# Side-chain swaps in a nanobody against a Tox-SHH domain

A tryptophan in a glycine-containing loop is the landmark of this site on a bacterial Tox-SHH domain-containing protein. Nearby lie two helical stretches and a segment close to the C-terminus. The binder is a nanobody of 115 residues. Every structure and binding effect described here is predicted by computation, not measured.

Target: MRKGEINYVHFNKTHKDSLPKPKGDGPNGGRLQSHHGLQQEWVKNNFSQYGYDSKLAPTITVETGKGLPHTIITNAQTARRNERVASGVGKWSTTLQEEMQFMVGDLTKAGFSRDTTSQVLEQQYKMLDKLGVKYERIDY

Starting nanobody: EVQLVESGGGLVQAGESLRLSCAASGSLSNVLFTGWYRQPPGKQREGVAAIKSNGTTEYAESVKGRFAISKANAKNTVYLQMNSLRPEDTAVYYCKVVVLLNSYWGQGTQVTVSS

Modelled complex:
């Protein structure tokens, strides 16, 4: 369960009911926030036809701040988007498979254990199944 | 296996027009995005124009007002109309199609614009 996991993480069934409430300060001087895993602008652009609702989507509560996991993740997401913008078109030209690969890579870079990363990925699979979105499972 | 085939490239004089086509040789479903990219001689590939599944279009600043992307749903084909061509539009033009699980690139078609 906690083996190999040093970063704060709490798994939420939905964003709107995410814990703790109130979020408050994290154990490393940062701020706790609810994070969806997959890049939210991508999901909104491509999943509206499937009835996606970000408030009902699963999340993890993680710590934001300088050098802390959520900041590392969001910086990586932003950098990839900025590269696509610099190409002149195609901000959201990635596939679902690529976005899931990016999510795994971001969690790894942020220092989350393999077990935690696998559980975040399982959260996404359950959401995709519920929405009726086809996907292929990620090997990592 | 899906293959994308670009056509319509060629040699033209500055100020003339060309129309590029991108046709899929297989069944595509859940198309999220189709884009045209170009690689000028000795330069990196750059984005030119895109059309999303909802019909929204985007253009590189250098081609706005001159190029238009469109799609023919009945033919499963995307077009790039290139008007008022300039020598700097000389490049190999590629189409890219993004579907839910995969993306595909065409082989490219040469466009050469002489002064």
């Amino acid at each position: 369960m906690r083996k190999g996991e040093i970063n704060y993480v709490h798994f939420n069934k939905t964003h709107k009911d995410s814990l703790p409430k109130p979020k408050g300060d994290g154990p490393n001087g940062g701020r706790l926030q609810s994070h969806h895993g997959l890049q939210q602008e991508w999901v909104k652009n491509n999943f509206s036809q499937y009835g996606y609702d970000s408030k009902l989507a699963p999340t993890i509560t993680v710590e934001t701040g300088k050098g802390l996991p959520h900041t590392i993740i969001t910086n990586a997401q932003t950098a990839r988007r900025n590269e696509r913008v610099a190409s002149g078109v195609g901000k959201w030209s990635t596939t679902l498979q690529e976005e899931m690969q990016f999510m795994v890579g971001d969690l790894t870079k942020a220092g989350f254990s393999r077990d935690t990363t696998s559980q975040v990925l399982e959260q996404q699979y359950k959401m995709l199944d519920k929405l009726g979105v086809k996907y292929e499972r990620i090997d990592y | 296996e899906v293959q994308l085939v670009e056509s319509g490239g060629g040699l033209v004089q500055a100020g003339e027009s060309l129309r590029l086509s991108c046709a899929a040789s297989g069944s595509l479903s859940n198309v999220l995005f189709t884009g045209w990219y170009r690689q000028p001689p000795g330069k990196q590939r750059e984005g030119v124009a895109a059309i999303k599944s909802n019909g929204t279009t985007e253009y590189a600043e250098s081609v706005k007002g001159r190029f238009a992307i469109s799609k023919a749903n009945a033919k499963n084909t995307v077009y790039l109309q290139m008007n008022s061509l300039r020598p700097e539009d000389t490049a190999v033009y590629y189409c890219k199609v993004v579907v839910l699980l995969n993306s595909y690139w065409g082989q490219g078609t040469q466009v050469t614009v002489s002064s």

Numbering runs sequentially along each chain, without an antibody numbering scheme. Swaps are always in the nanobody. Each variant is made from and compared with the reference, the best design so far, which at first is the starting nanobody.

## Variant 1: F33V and L101F

Phe33 in CDR1 rests against target Gly90 and Ser93, and Leu101 in CDR3 against target Gln97, Tyr135 and Glu136. What happens when the first shrinks and the second grows?

Result: The variant is expected to be a much weaker binder. The model cannot place it reliably, so its contacts are unknown and neither swap can be singled out.

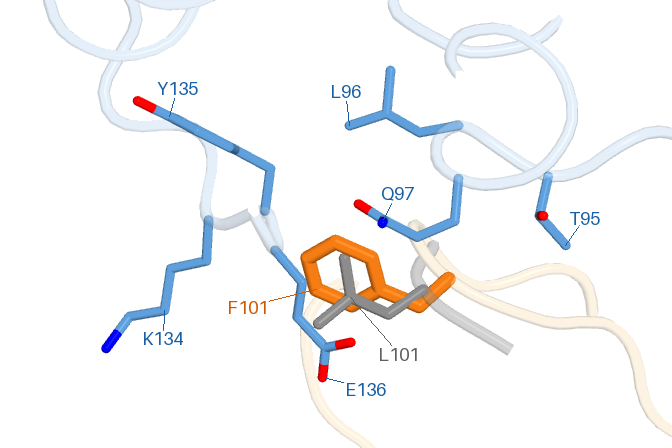
L101F near target Gln97, Tyr135 and Glu136, with the old side chain gray, the new one orange and target residues blue. These views use one predicted model apiece and draw its polar contacts as dashes; some don't hold up in repeat predictions, and the text doesn't count them.

## Variant 2: L101D

Can aspartate replace Leu101 against target Gln97, Tyr135 and Glu136?

Result: The modelled interaction gets much weaker, and no dependable pose emerges. Aspartate probably gives up hydrophobic contact while bringing a negative charge close to target Glu136.

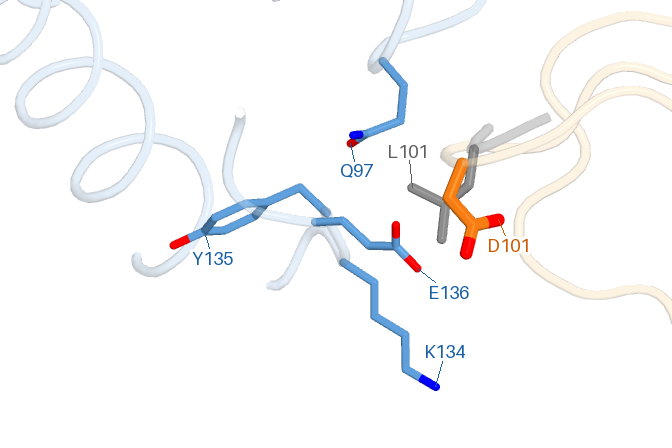
L101D beside target Gln97, Lys134, Tyr135 and Glu136.

## Variant 3: L101G and N102L

Glycine removes the Leu101 side chain from the same patch, while leucine replaces neighbouring Asn102, which only grazes target Thr95. How does this pair fare?

Result: It is predicted to impair binding, and the binder's position becomes uncertain. Lost leucine packing and a floppier CDR3 are plausible causes, though N102L may contribute.

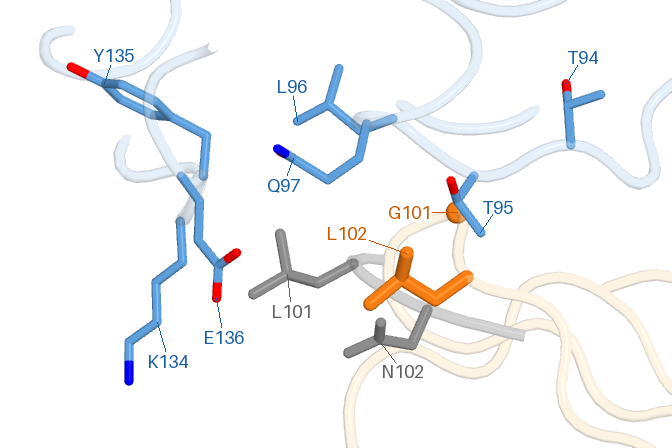
L101G and N102L, overlaid on the earlier pose, near target Thr95, Gln97, Tyr135 and Glu136.

## Variant 4: L32F and Y59L

Leu32 in CDR1 lies against target Trp42 and Asn46, whereas Tyr59 in CDR2 makes no consistent contact. What follows from putting a ring at 32 and removing one at 59?

Result: By the model, this variant is far less likely to bind, and it has no trustworthy pose. Phenylalanine may crowd the target helix, but Y59L could also disturb the nanobody itself.

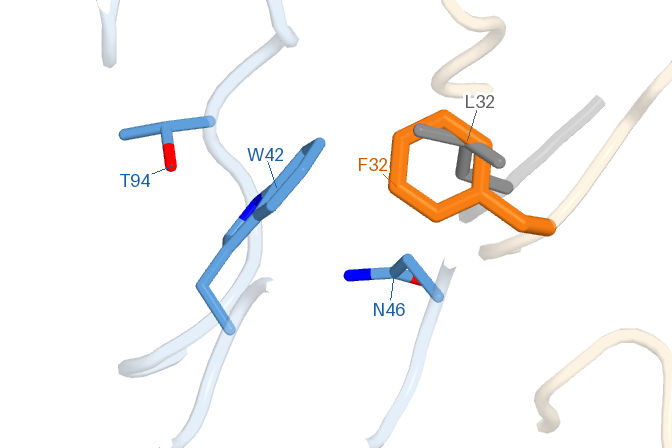
L32F next to target Trp42, Asn46 and Thr94.

## Variant 5: N30V and L32N

Asn30 in CDR1 brushes target Tyr50, and Leu32 meets target Trp42 and Asn46. What if 30 becomes hydrophobic and 32 polar?

Result: A weaker binder is expected, with no well-defined placement. Asparagine may be a poorer partner for the tryptophan than leucine, although the two swaps are not separated.

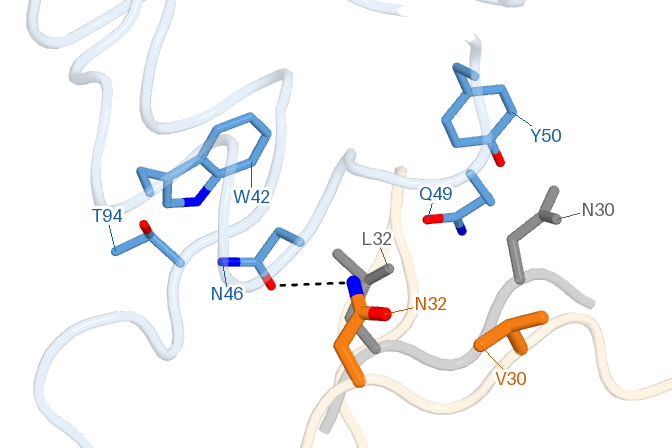
L32N and N30V with target Trp42, Asn46, Gln49 and Tyr50.

## Variant 6: V98N and L100F

In CDR3, Val98 touches target Thr95. Leu100 contacts target Leu96 and Val133 and makes a backbone hydrogen bond with the former. How do an amide and an aromatic ring fit here?

Result: The modelled interaction gets much stronger, and this variant becomes the reference. Asn98 keeps the Thr95 contact and hydrogen-bonds to the backbone of target Ser93. Phe100 reaches target Phe47, Tyr50, Leu96, Val133 and Lys134, pairing its backbone with Leu96 and Gln97. Elsewhere, binder Val31 and Ser53 gain hydrogen bonds to target Tyr50 and Phe47 respectively, and binder Leu32 reaches Thr95. The ring seems to fill a hydrophobic pocket while the amide satisfies a backbone group, but their shares of the gain are unknown.

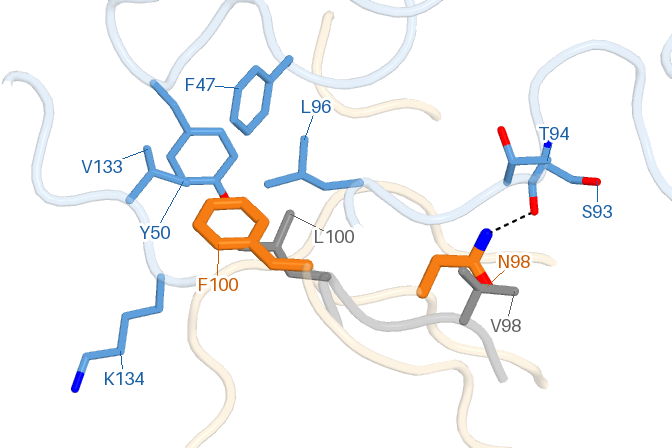
L100F and V98N among target Phe47, Tyr50, Ser93, Leu96 and Val133.

## Variant 7: K52F and N102R

Lys52 in CDR2 leans on target Asn45 and hydrogen-bonds to it, while Asn102 hardly reaches target Thr95. What do phenylalanine and arginine do in their places?

Result: The pair is predicted to improve binding, so both swaps are carried forward. Phe52 loses the hydrogen bond but contacts target Asn45, Asn46, Gly90 and Trp92. Arg102 forms a salt bridge with target Glu136. Broader packing, charge pairing or both could explain the gain.

Contacts along the target loop also shift. Binder Phe33 meets Gly90, binder Ala50 meets Val89, binder Tyr37 lets go of Val89, and binder Gly47 moves its backbone bond from Gly88 to Ser87.

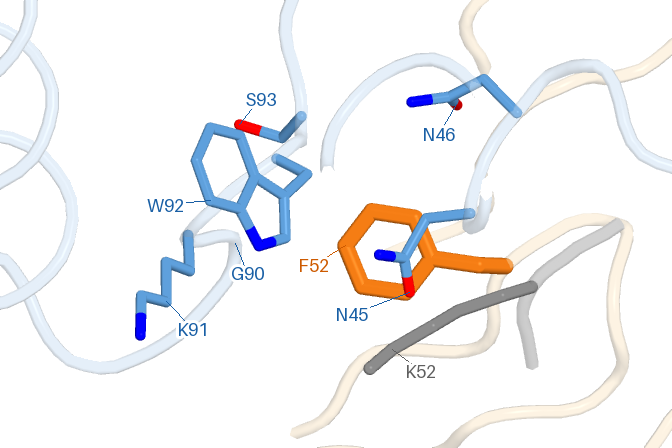
K52F near target Asn45, Asn46, Gly90 and Trp92.

## Variant 8: E58M and F100W

Glu58 in CDR2 lies against target Val89 and hydrogen-bonds to the backbone of Gly90 and Lys91. Phe100 sits among target Phe47, Tyr50, Leu96 and Val133. What is the effect of methionine at 58 and a larger ring at 100?

Result: The variant is much less likely to bind, by the model, which finds no convincing pose. Methionine cannot reproduce the carboxylate's hydrogen bonds, and tryptophan may overfill the pocket. Either might be enough.

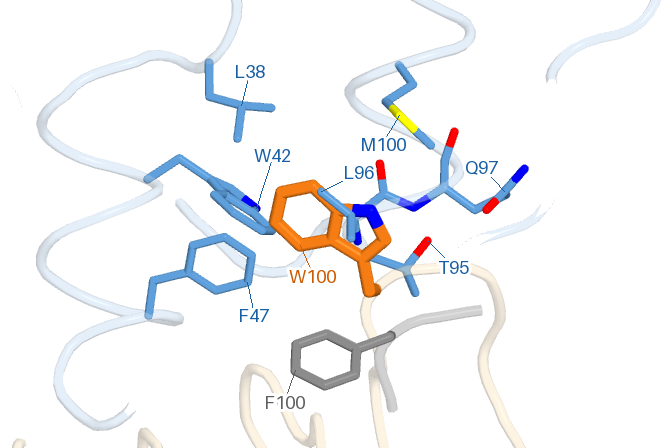
F100W, overlaid on the earlier pose, near target Trp42, Phe47, Leu96 and Gln97.

## Variant 9: E58I and L101Y

Glu58 holds the target loop from Val89 to Lys91, and Leu101 now rests along target Lys134, Tyr135 and Glu136. Can isoleucine and tyrosine take over?

Result: These swaps are predicted to impair binding severely, leaving the pose unresolved. Both echo earlier variants, with a nonpolar residue at 58 and a ring at 101. Lost hydrogen bonds and a poor fit are both possible.

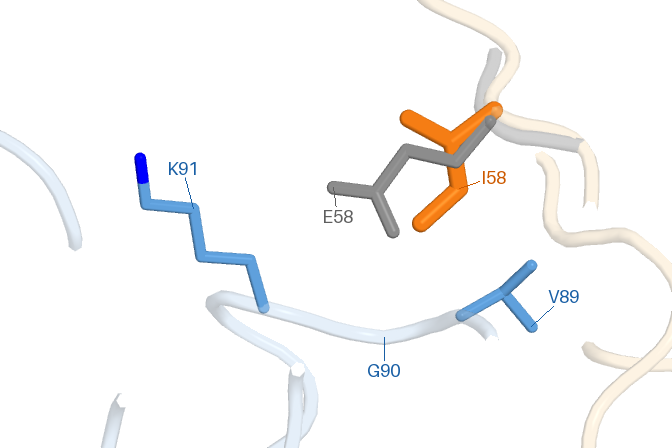
E58I, overlaid on the earlier pose, beside target Val89, Gly90 and Lys91.

## Variant 10: F52Y

Phe52 touches target Asn45, Asn46, Gly90 and Trp92. Does adding a hydroxyl matter?

Result: The variant is expected to be a stronger binder and is the new reference. Tyr52 stays against Asn45 and Trp92, no longer packs with Asn46 or Gly90, and hydrogen-bonds to the backbone of target Lys91 and Trp92. Framework Tyr37 regains target Val89. This swap stands alone, so the hydroxyl probably earns the gain by tying the ring to the loop backbone.

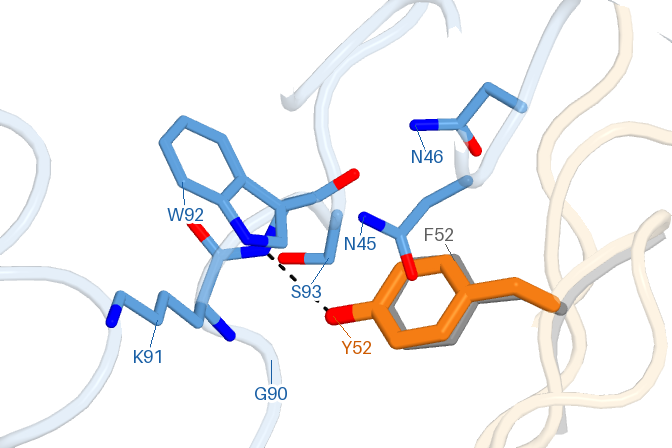
F52Y with target Asn45, Lys91 and Trp92.

## Variant 11: Y52W and N98S

Tyr52 contacts target Asn45 and Trp92 and bonds to the loop backbone. Asn98 touches target Thr95 and bonds to the Ser93 backbone. What comes of enlarging one and shortening the other?

Result: The modelled interaction gets far weaker. Trp52 contacts target Asn45, Gly90 and Trp92, keeping the bond to Trp92 but not to Lys91. Ser98 only skims target Ser93 and Thr95, apparently too short for the hydrogen bond. Binder Leu32, Phe33 and Gly47 also lose contacts, suggesting that the pair loosens the fit along the loop.

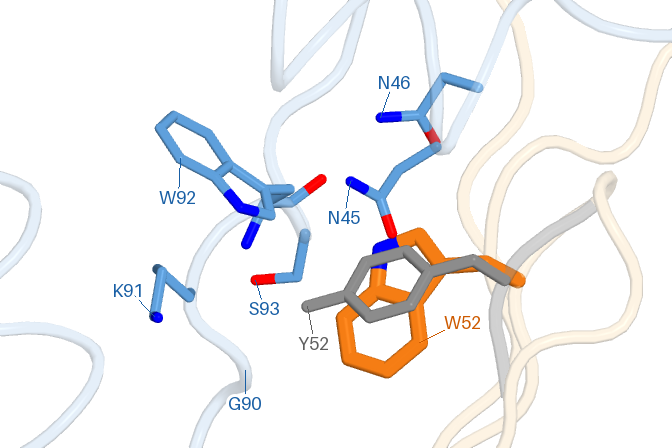
Y52W near target Asn45, Gly90, Lys91 and Trp92.

## Variant 12: L32F

Leu32 now sits against target Trp42, Asn46 and Thr95. What does phenylalanine do here on its own?

Result: A much weaker binder is expected. The nanobody adopts a different pose, with its Phe32 against target Gln101 and Phe102. The original space probably cannot accommodate the ring, which would also fit variant 4.

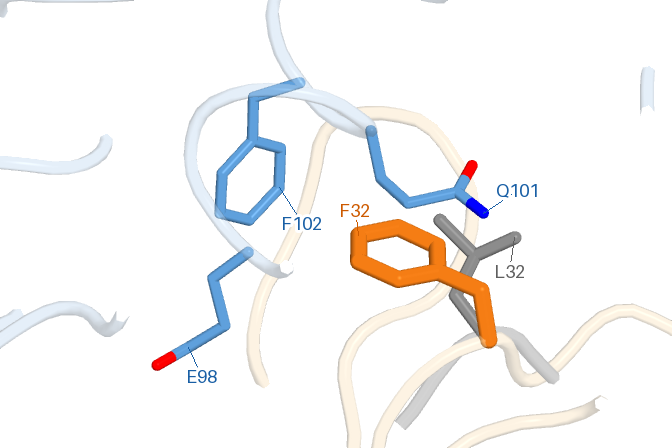
L32F near target Glu98, Gln101 and Phe102, with the old binder overlaid on the new pose.

## Variant 13: N30D and N54S

Asn30 makes glancing contact with target Tyr50. Asn54 in CDR2 rests on target Asn45 and hydrogen-bonds to the backbone of Lys44 and Asn45. How do aspartate and serine compare?

Result: Predicted binding is essentially unchanged, and the reference stays. Asp30 remains peripheral. Ser54 gives up the Lys44 bond but keeps the backbone pairing and packing with Asn45, adding a side-chain bond to its backbone. Binder Leu32 picks up target Tyr50. One small polar residue seems able to stand in for another at 54.

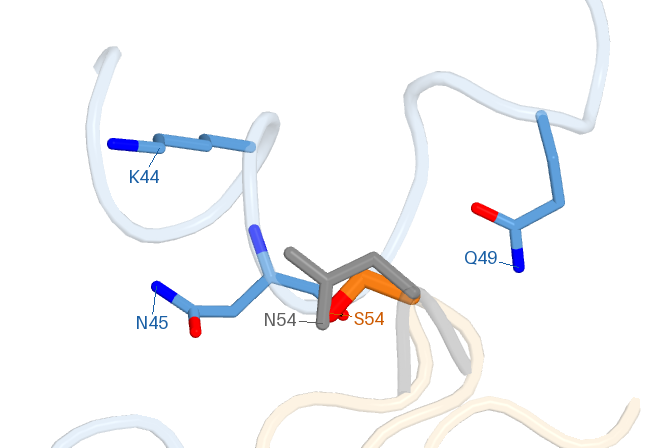
N54S beside target Lys44, Asn45 and Gln49.

## Variant 14: Y52Q and N54Y

Tyr52 spans target Asn45 and Trp92, while Asn54 bonds to the backbone of target Lys44 and Asn45. What if the ring and the amide change places?

Result: By the model, binding becomes far less likely. Gln52 makes only faint contact with target Asn45, Asn46 and Trp92. Tyr54 touches Asn45 without hydrogen bonding, and binder Ser53 loses its bonds to the Asn45 and Asn46 backbone. Together the swaps appear to undo CDR2's polar network.

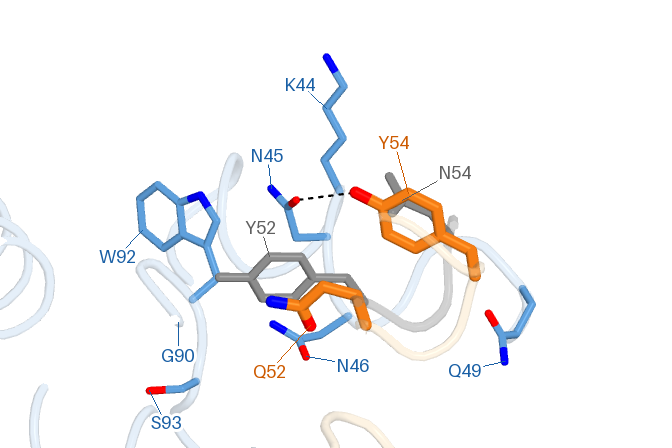
Y52Q and N54Y around target Lys44, Asn45, Asn46 and Trp92.

## Variant 15: V31F and A50L

Val31 in CDR1 hydrogen-bonds through its backbone to target Tyr50, and Ala50 in CDR2 touches target Val89. How does the interface respond to more bulk at both?

Result: The modelled interaction gets weaker. Both new side chains merely brush the target, Phe31 at Gln49 and Tyr50, Leu50 at Val89 and Gly90. Binder Ser29, Leu32 and Tyr37 gain contacts, but Phe33, Gly47 and Glu58 lose some with the target loop. The extra bulk may nudge the binder out of its close fit.

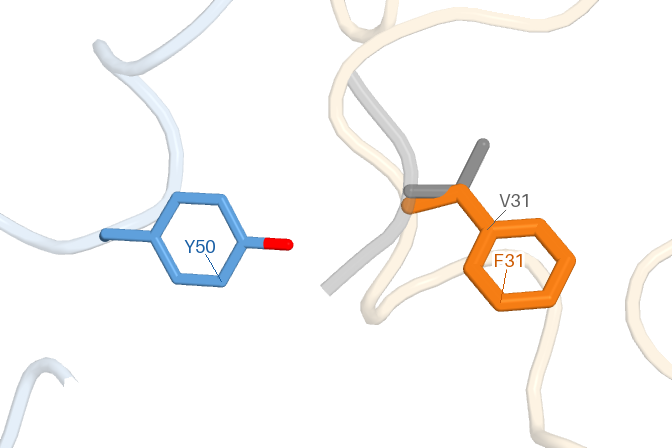
V31F next to target Tyr50.

## Variant 16: Y52S

Tyr52 lies against target Asn45 and Trp92 and bonds to the Lys91 and Trp92 backbone. Is a hydroxyl without the ring enough?

Result: The swap is predicted to impair binding. Ser52 touches target Asn45 and hydrogen-bonds to Asn46, but no longer reaches Trp92. Extra packing by binder Ser53 and Glu58 does not compensate. The ring probably supplies both contact surface and the reach to position the hydroxyl.

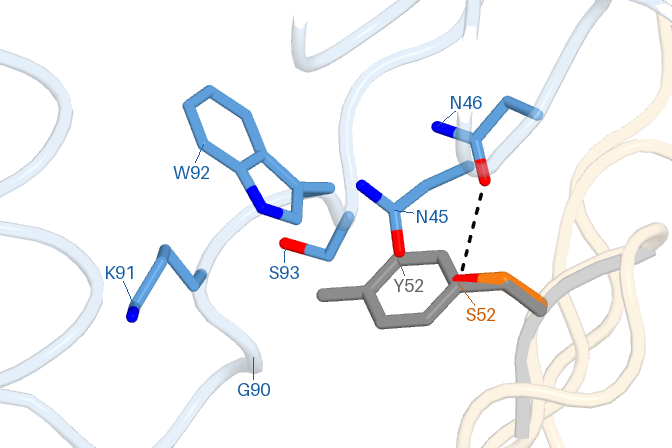
Y52S with target Asn45, Asn46, Lys91 and Trp92.

## The best design

Variant 10 is the best overall, carrying K52Y, V98N, L100F and N102R. It is expected to be a much stronger binder than the starting nanobody, and its interface is modelled with confidence.

Final nanobody: EVQLVESGGGLVQAGESLRLSCAASGSLSNVLFTGWYRQPPGKQREGVAAIYSNGTTEYAESVKGRFAISKANAKNTVYLQMNSLRPEDTAVYYCKVNVFLRSYWGQGTQVTVSS

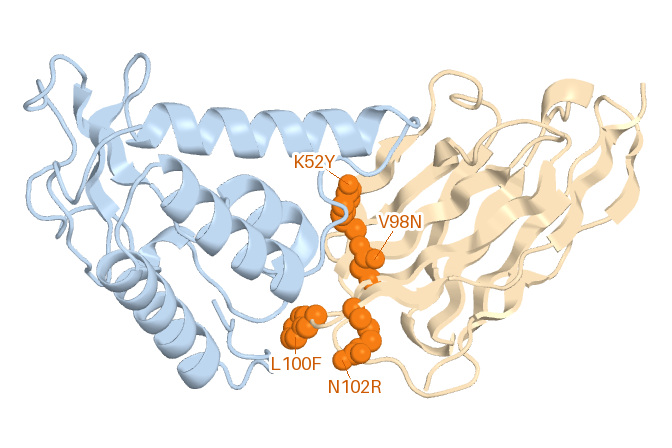
The whole final complex, with the target pale blue, the binder pale orange and side chains that differ from the start as orange spheres.

## What this target wants

The predictions favor aromatic rings of the right size at two binder positions. Tyrosine at 52 lies between target Asn45 and Trp92 and bonds to the loop backbone. Phenylalanine at 100 occupies the pocket of target Phe47, Tyr50, Leu96 and Val133. They also favor asparagine at 98 for the target Ser93 backbone and arginine at 102 for target Glu136, although the swaps at 98, 100 and 102 were only tested in pairs.

The model prefers to keep binder Leu32 against target Trp42, Leu101 against target Tyr135, and Glu58 bonded to the target Gly90 and Lys91 backbone. Small polar residues at binder positions 53 and 54 suit the backbone around target Asn45.

The clearest things to avoid, each predicted from a single swap, are phenylalanine at 32, aspartate at 101 and serine at 52. Paired swaps also argue, less firmly, against tryptophan at 52 or 100, nonpolar residues at 58, rings at 101, and added bulk at 31, 50 or 54.